Researcher: How does a nanobody grip a patch where leucines and valines, which shed water readily, lie among lysines and glutamates, which are costly to bury? That is the surface offered by this target, a protein adenylyltransferase.

The target sequence is: MKLIYIKKLQEMLPELKKKYPIKYMGVFGSYVRGEQSPSSDLDILVEFNGSITLLGCAGLENELSDRLGIKVDLVSKTSLKPRIGKHVLSEVVEV

The starting nanobody is: QVQLVESGGGLVQAGGSLRLSCAASGYTSSISATGWYRQAPGKERELVAGIFRSIDETYYADSVKGRFTISRDNAKNTVYLQMNSLKPEDTAVYYCAAKDRGTAEFSYWGQGTQVTVSS

In silico complex, binder last:
Amino acid sequence: MKLIYIKKLQEMLPELKKKYPIKYMGVFGSYVRGEQSPSSDLDILVEFNGSITLLGCAGLENELSDRLGIKVDLVSKTSLKPRIGKHVLSEVVEV
Amino acid sequence: QVQLVESGGGLVQAGGSLRLSCAASGYTSSISATGWYRQAPGKERELVAGIFRSIDETYYADSVKGRFTISRDNAKNTVYLQMNSLKPEDTAVYYCAAKDRGTAEFSYWGQGTQVTVSS
Repeated sequence: MKLIYIKKLQEMLPELKKKYPIKYMGVFGSYVRGEQSPSSDLDILVEFNGSITLLGCAGLENELSDRLGIKVDLVSKTSLKPRIGKHVLSEVVEV
Repeated sequence: QVQLVESGGGLVQAGGSLRLSCAASGYTSSISATGWYRQAPGKERELVAGIFRSIDETYYADSVKGRFTISRDNAKNTVYLQMNSLKPEDTAVYYCAAKDRGTAEFSYWGQGTQVTVSS
């Protein structure tokens, strides 16, 4: 179960990279730990290799949510919700 | 398959410095992140520092922030841990660990290198 979104993201990533300056994408949080509930967000760590606006970041987050059918919480240095800690490094799954 | 070999451990006086190296061989392009763990006698293994292979993000445990620096040389497939201002509490076996793209687990581990800090 926890790998299904990673596979979907791997399939989407080449097209997403045409639209957004994505350098890195990884999944972390409750979905990786197997602790998700029906209301849990899918936490995605992203880094960009160029400038992206807050609107561009929100657009990516919304597109991911729409295409995956679950709420996505996009995290990066330039996102609205920056929070990287010890548990993220130890659990993140690079797409 | 990836093999990791640590070096640089030893005995040092409190306040001193050591640099640990973690040399990776095999299919190293699959590595997404490398970390240094340590384990003191009677304690659980703890992550001390980590670095992503492809982005400039690092992590440090609170107990080592400002004293330890992790870095990488991707051309040499080597990750370093510079340890400054060493304390007796830093005494442990230090392990290099790495994980593959597409996995959550640190599944590659070195044999460990002993660091002993005397007072």

Modeller: Binder Phe52 rests on target Tyr24, Leu89 and Val92, while CDR3 hydrogen-bonds to the target's backbone. Every structure and outcome here is a computed prediction, untested by experiment.

Researcher: The first candidate swaps binder Ile55 to Arg and Glu57 to Leu in CDR2, and Ala104 to Ser in CDR3. Ile55 lies against target Lys23, Tyr24 and Glu47, Glu57 pairs with target Lys77, and Ala104 grazes the target around Val92.

Modeller: The calculation strongly disfavors it, and no reliable binding pose emerges. Losing both a hydrophobic contact and a salt bridge may matter, but the swaps cannot be judged separately.

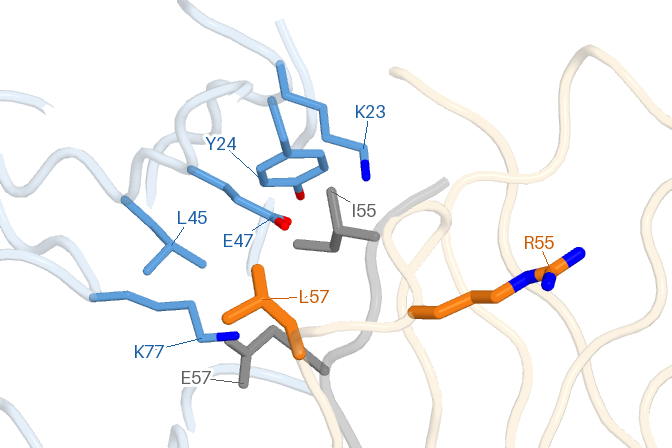
Binder Ile55 to Arg and Glu57 to Leu, old side chains gray and new ones orange, with target Tyr24, Glu47 and Lys77 in blue. These views use one predicted model apiece and draw its polar contacts as dashes; the text goes by what most predictions agree on, which may be fewer bonds.

Researcher: What about Ile55 to Val, Tyr59 to Asp and Arg101 to Tyr? Ile55 meets target Tyr24, Tyr59 in CDR2 covers target Gly85, Lys86 and Leu89, and Arg101 in CDR3 pairs with target Glu94.

Modeller: Against the start, this is heavily disfavored, with no dependable pose. Two packing side chains shrink and a charge pair goes, perhaps leaving too little grip.

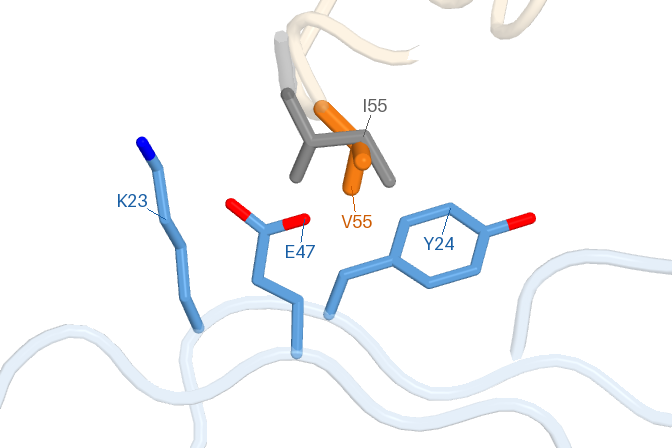
Binder Ile55 to Val, overlaid on the earlier pose beside target Lys23, Tyr24 and Glu47.

Researcher: And Ala33 to Met in CDR1, where alanine only brushes target Leu89?

Modeller: The calculation is indifferent, so the start stays. Methionine also just brushes that leucine, apparently adding little, although some contacts shift elsewhere.

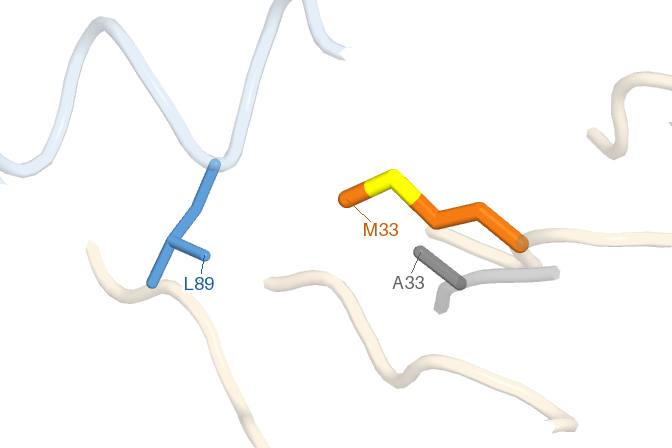
Binder Ala33 to Met near target Leu89.

Researcher: Ser54 in CDR2 has faint contact with target Lys23, Tyr24 and Glu94. How does Ser54 to Arg fare?

Modeller: It is favored by the calculation and becomes the best design so far. Arginine lies against target Tyr24 and forms a salt bridge with target Glu94, probably supplying reach and charge that serine lacks. Binder Phe106 also gains contact with target Leu89.

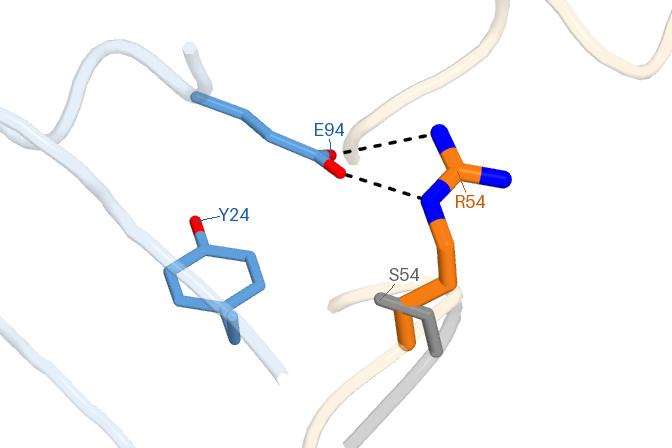
Binder Ser54 to Arg with target Tyr24 and Glu94.

Researcher: Keeping Arg54, take Glu57 to Tyr, Arg101 to Lys and, also in CDR3, Thr103 to Trp. Glu57 now only skims target Lys77 and Lys81, Arg101 holds target Glu94 and the Val95 backbone, and Thr103 grazes target Val92 and Val93.

Modeller: That candidate is strongly disfavored. Tyr57 reaches target Leu80 and Gly85, but Trp103 touches little. Lys101 bonds to the backbone of target Glu94 without a salt bridge, while binder Lys99 and Gly102 each lose a backbone hydrogen bond. Disturbing CDR3 may outweigh the added packing.

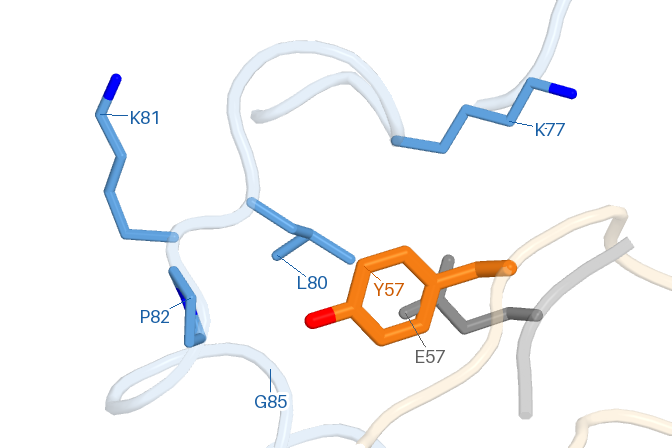
Binder Glu57 to Tyr with target Lys77, Leu80, Lys81 and Gly85.

Researcher: Consider Thr34 to Met in CDR1, with Asp56 to Trp and Glu57 to Gln in CDR2. Thr34 is loosely beside target Leu89, the other two beside target Lys77.

Modeller: The calculation disfavors this by a wide margin and cannot place the binder confidently. Such slight original contacts do not explain why.

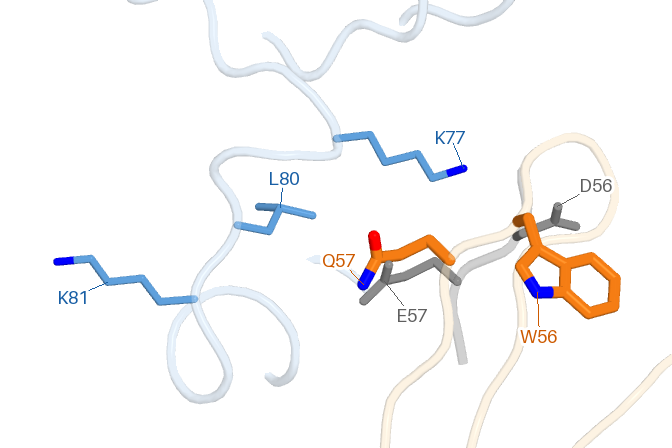
Binder Asp56 to Trp and Glu57 to Gln near target Lys77, Leu80 and Lys81.

Researcher: What of Glu57 to Leu alone, replacing that light touch on target Lys77 and Lys81?

Modeller: It is disfavored. The binder adopts a different pose, with Leu57 against the target's Cys57. In this background, the hydrophobic side chain may encourage docking on a competing patch.

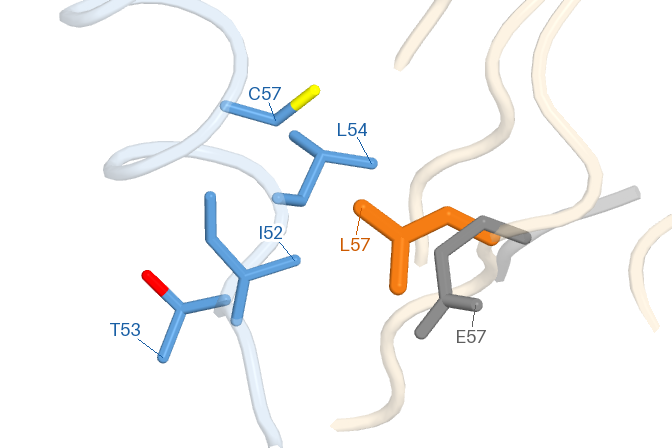
Binder Glu57 to Leu near target Ile52, Leu54 and Cys57, with the old binder overlaid on the new pose.

Researcher: Binder Tyr59 leans on target Lys86. What happens with Tyr59 to Arg?

Modeller: It is neither favored nor disfavored, and tyrosine stays. Arginine contacts target Lys86 and Val88 and hydrogen-bonds to the backbone of target Gly85, so its long chain plausibly substitutes for the ring.

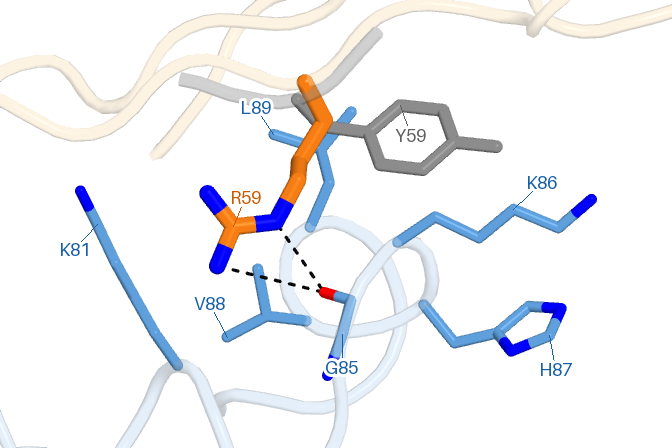
Binder Tyr59 to Arg with target Gly85, Lys86 and Val88.

Researcher: And Ile55 to Met, where isoleucine sits on target Tyr24?

Modeller: The calculation rates it about level, so it is not kept. Methionine adds target Leu45 and Lys77. Binder Asp56 pairs with target Lys23 but also nears the like-charged target Glu47, so gains and costs may cancel.

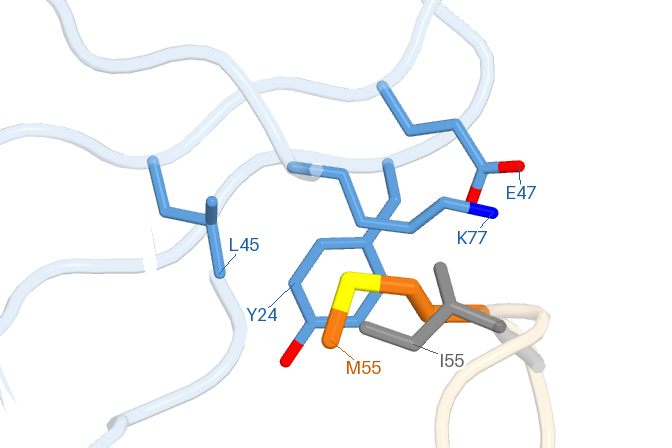
Binder Ile55 to Met with target Tyr24, Leu45, Glu47 and Lys77.

Researcher: Another candidate has Ser32 to Ile, Phe52 to Tyr and Asp56 to Thr. Ser32 in CDR1 meets target Glu94, Phe52 in CDR2 covers target Val88, Leu89 and Val92, and Asp56 skims target Lys77.

Modeller: This is sharply disfavored, leaving no trustworthy pose. A hydroxyl on that hydrophobic patch could be costly, as could crowding target Glu94, though neither is isolated.

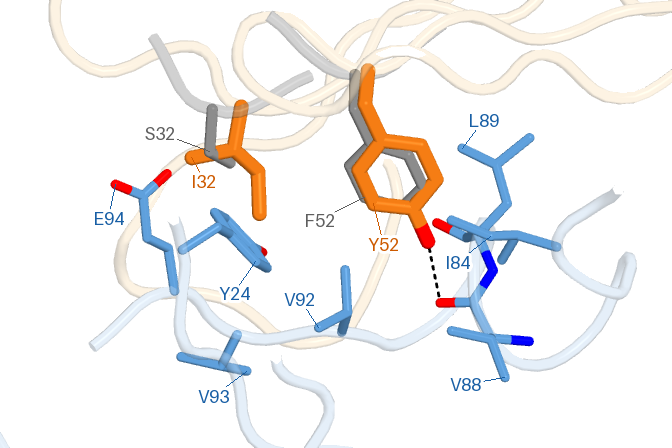
Binder Phe52 to Tyr and Ser32 to Ile with target Val88, Leu89, Val92 and Glu94.

Researcher: How about Ile55 to Leu, Glu57 to Thr and Ala104 to Leu? Ile55 rests on target Tyr24, Glu57 grazes target Lys77 and Lys81, and Ala104 grazes target Val32, Ser90 and Val93.

Modeller: The calculation strongly disfavors it. The binder relocates, putting Leu55 around target Leu74, Thr57 around target Ile52, and Leu104 on target Ala58. These contacts seem a poor replacement for the original site.

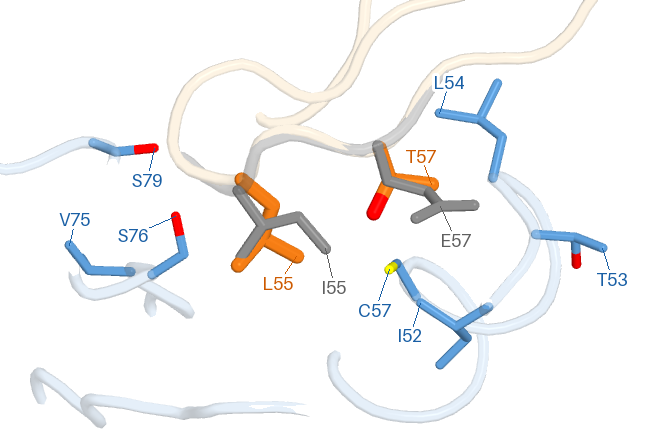
Binder Ile55 to Leu and Glu57 to Thr near target Ile52, Cys57 and Val75, with the old binder overlaid on the new pose.

Researcher: Then Glu57 to Asn, Thr103 to Leu and Phe106 to Tyr? The first two hardly reach the target, while Phe106 in CDR3 presses on target Leu89.

Modeller: It is heavily disfavored, and the pose is uncertain. A more polar ring beside target Leu89 is one possible cause among the three swaps.

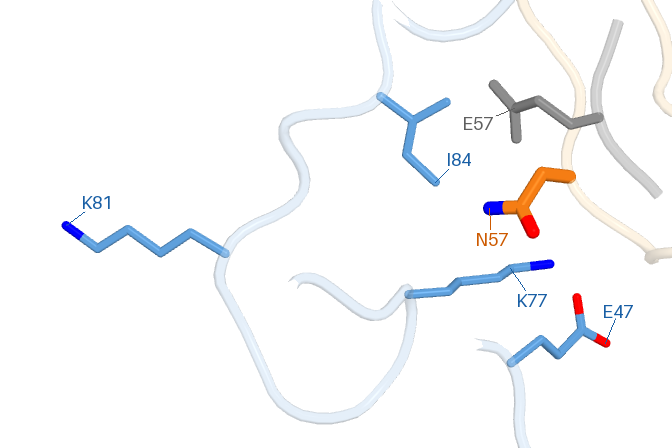
Binder Glu57 to Asn near target Glu47, Lys77 and Lys81.

Researcher: Binder Lys99 in CDR3 hydrogen-bonds to the backbone of target Leu89 and Val92. What does Lys99 to Phe do?

Modeller: That single swap is strongly disfavored by the calculation, with no convincing pose. A phenyl ring cannot donate hydrogen bonds to backbone carbonyls, which suggests the lysine is an anchor.

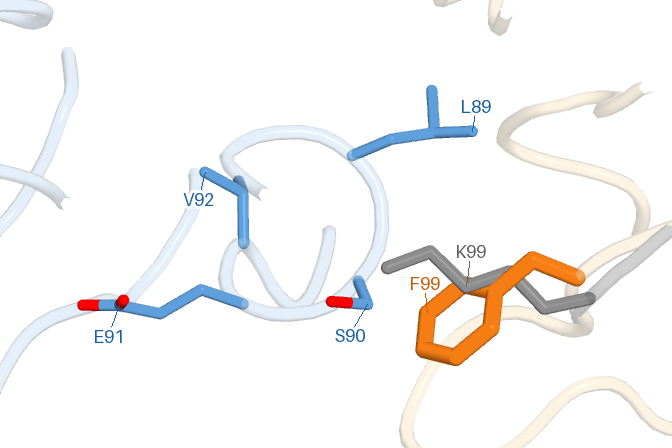
Binder Lys99 to Phe, overlaid on the earlier pose beside target Leu89 and Val92.

Researcher: And Ala104 to His, from alanine's glancing contact with target Val32, Ser90 and Val93?

Modeller: The calculation disfavors it. Histidine settles against target Val32 and Glu91, and polar contacts appear elsewhere, so the contacts do not account for the decline.

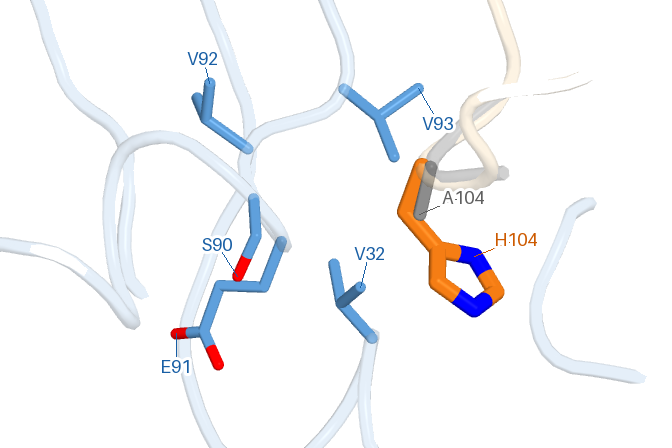
Binder Ala104 to His with target Val32, Ser90 and Glu91.

Researcher: Take Glu57 to Leu, Arg101 to Ile and Thr103 to Tyr. Glu57 skims target Lys77 and Lys81, Arg101 bonds to target Glu94 and Val95, and Thr103 skims target Val92 and Val93.

Modeller: This is strongly favored, and all three join Arg54 in the best design so far. Leu57 nestles against target Lys77, Leu80 and Lys81, and binder Ile55 gains target Leu45 and Lys77. Ile101 touches target Glu94 without the salt bridge, while Tyr103 stays peripheral. Lysine's hydrocarbon stem may suit leucine, but Leu57 alone is disfavored, so any benefit from it appears to depend on the accompanying swaps.

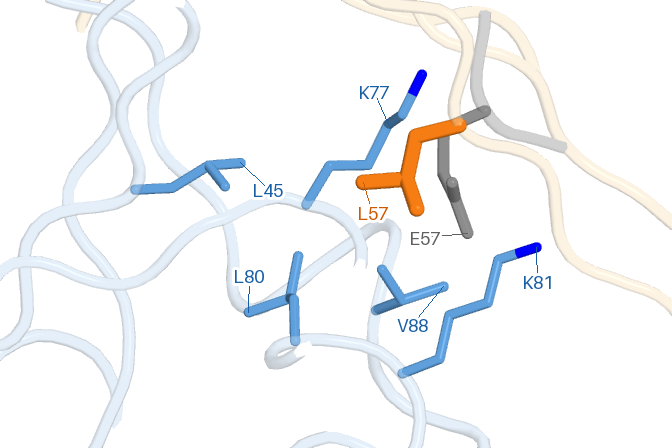
Binder Glu57 to Leu with target Lys77, Leu80 and Lys81.

Researcher: From there, what about Ser32 to Gly, Ile55 to Leu and Gly102 to Ala? Ser32 touches target Glu94, Gly102 in CDR3 bonds to it backbone to backbone, and Ile55 contacts target Tyr24, Leu45, Glu47 and Lys77.

Modeller: The calculation disfavors it greatly. Leu55 keeps the same partners, but Gly32 scarcely reaches target Glu94, Ala102 lacks the backbone bond, and binder Lys99 loses its bond to target Leu89. Glycine at 102 may permit a loop shape that alanine resists.

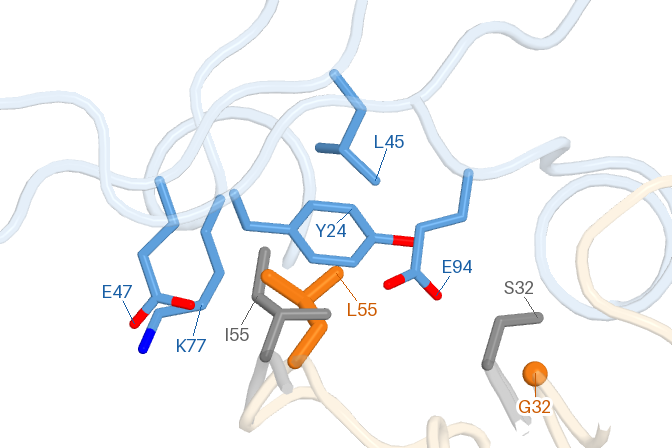
Binder Ile55 to Leu and Ser32 to Gly with target Tyr24, Leu45, Lys77 and Glu94.

Researcher: And Gly50 to Arg, Leu57 to Ile and Tyr103 to Phe? Gly50 in CDR2 grazes target Leu89, Leu57 lies on target Lys77, Leu80 and Lys81, and Tyr103 brushes target Lys2 and Val93.

Modeller: It is strongly disfavored, with no reliable pose. Arginine may not fit in glycine's place, though the other swaps could contribute.

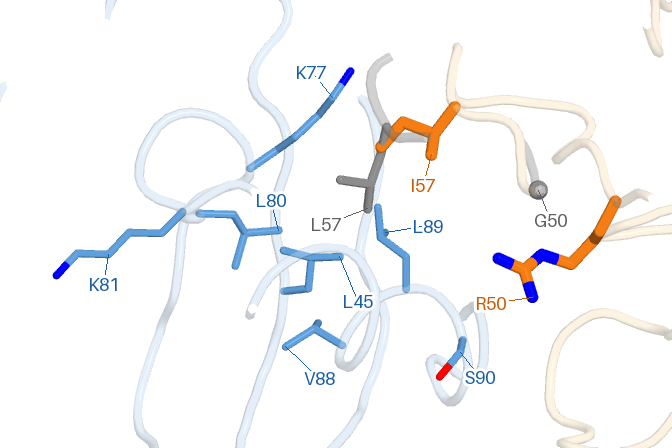
Binder Leu57 to Ile and Gly50 to Arg with target Lys77, Leu80 and Leu89.

Researcher: Which design is best overall?

Modeller: The one carrying Ser54 to Arg, Glu57 to Leu, Arg101 to Ile and Thr103 to Tyr. The calculation strongly favors it over the start and predicts its interface confidently.

Its sequence is: QVQLVESGGGLVQAGGSLRLSCAASGYTSSISATGWYRQAPGKERELVAGIFRRIDLTYYADSVKGRFTISRDNAKNTVYLQMNSLKPEDTAVYYCAAKDIGYAEFSYWGQGTQVTVSS

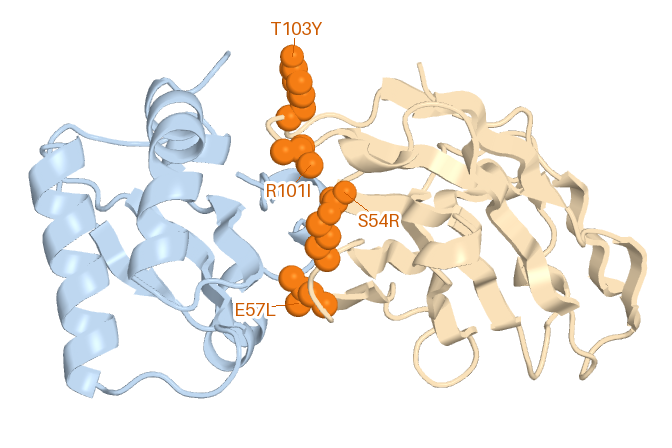
The final complex, target pale blue and binder pale orange, with side chains that differ from the start as orange spheres.

Researcher: So what does this target want from a binder?

Modeller: The predictions favor hydrophobic packing held in register by polar anchors. Binder Phe52 and Phe106 cover the patch around target Leu89, while Ile55 and Leu57 meet the surface around target Lys77, with Leu57 favored only alongside Ile101 and Tyr103. Binder position 54 suits a long, positive side chain reaching target Tyr24 and Glu94, and binder Lys99 and Gly102 hydrogen-bond to the target's backbone. Methionine at binder position 55 and arginine at 59 are tolerated.

The predictions argue against phenylalanine at binder position 99, histidine at 104, and combinations that loosen CDR3's backbone bonds or add hydroxyls to the phenylalanines on target Leu89. Extra contacts alone do not ensure better predicted binding.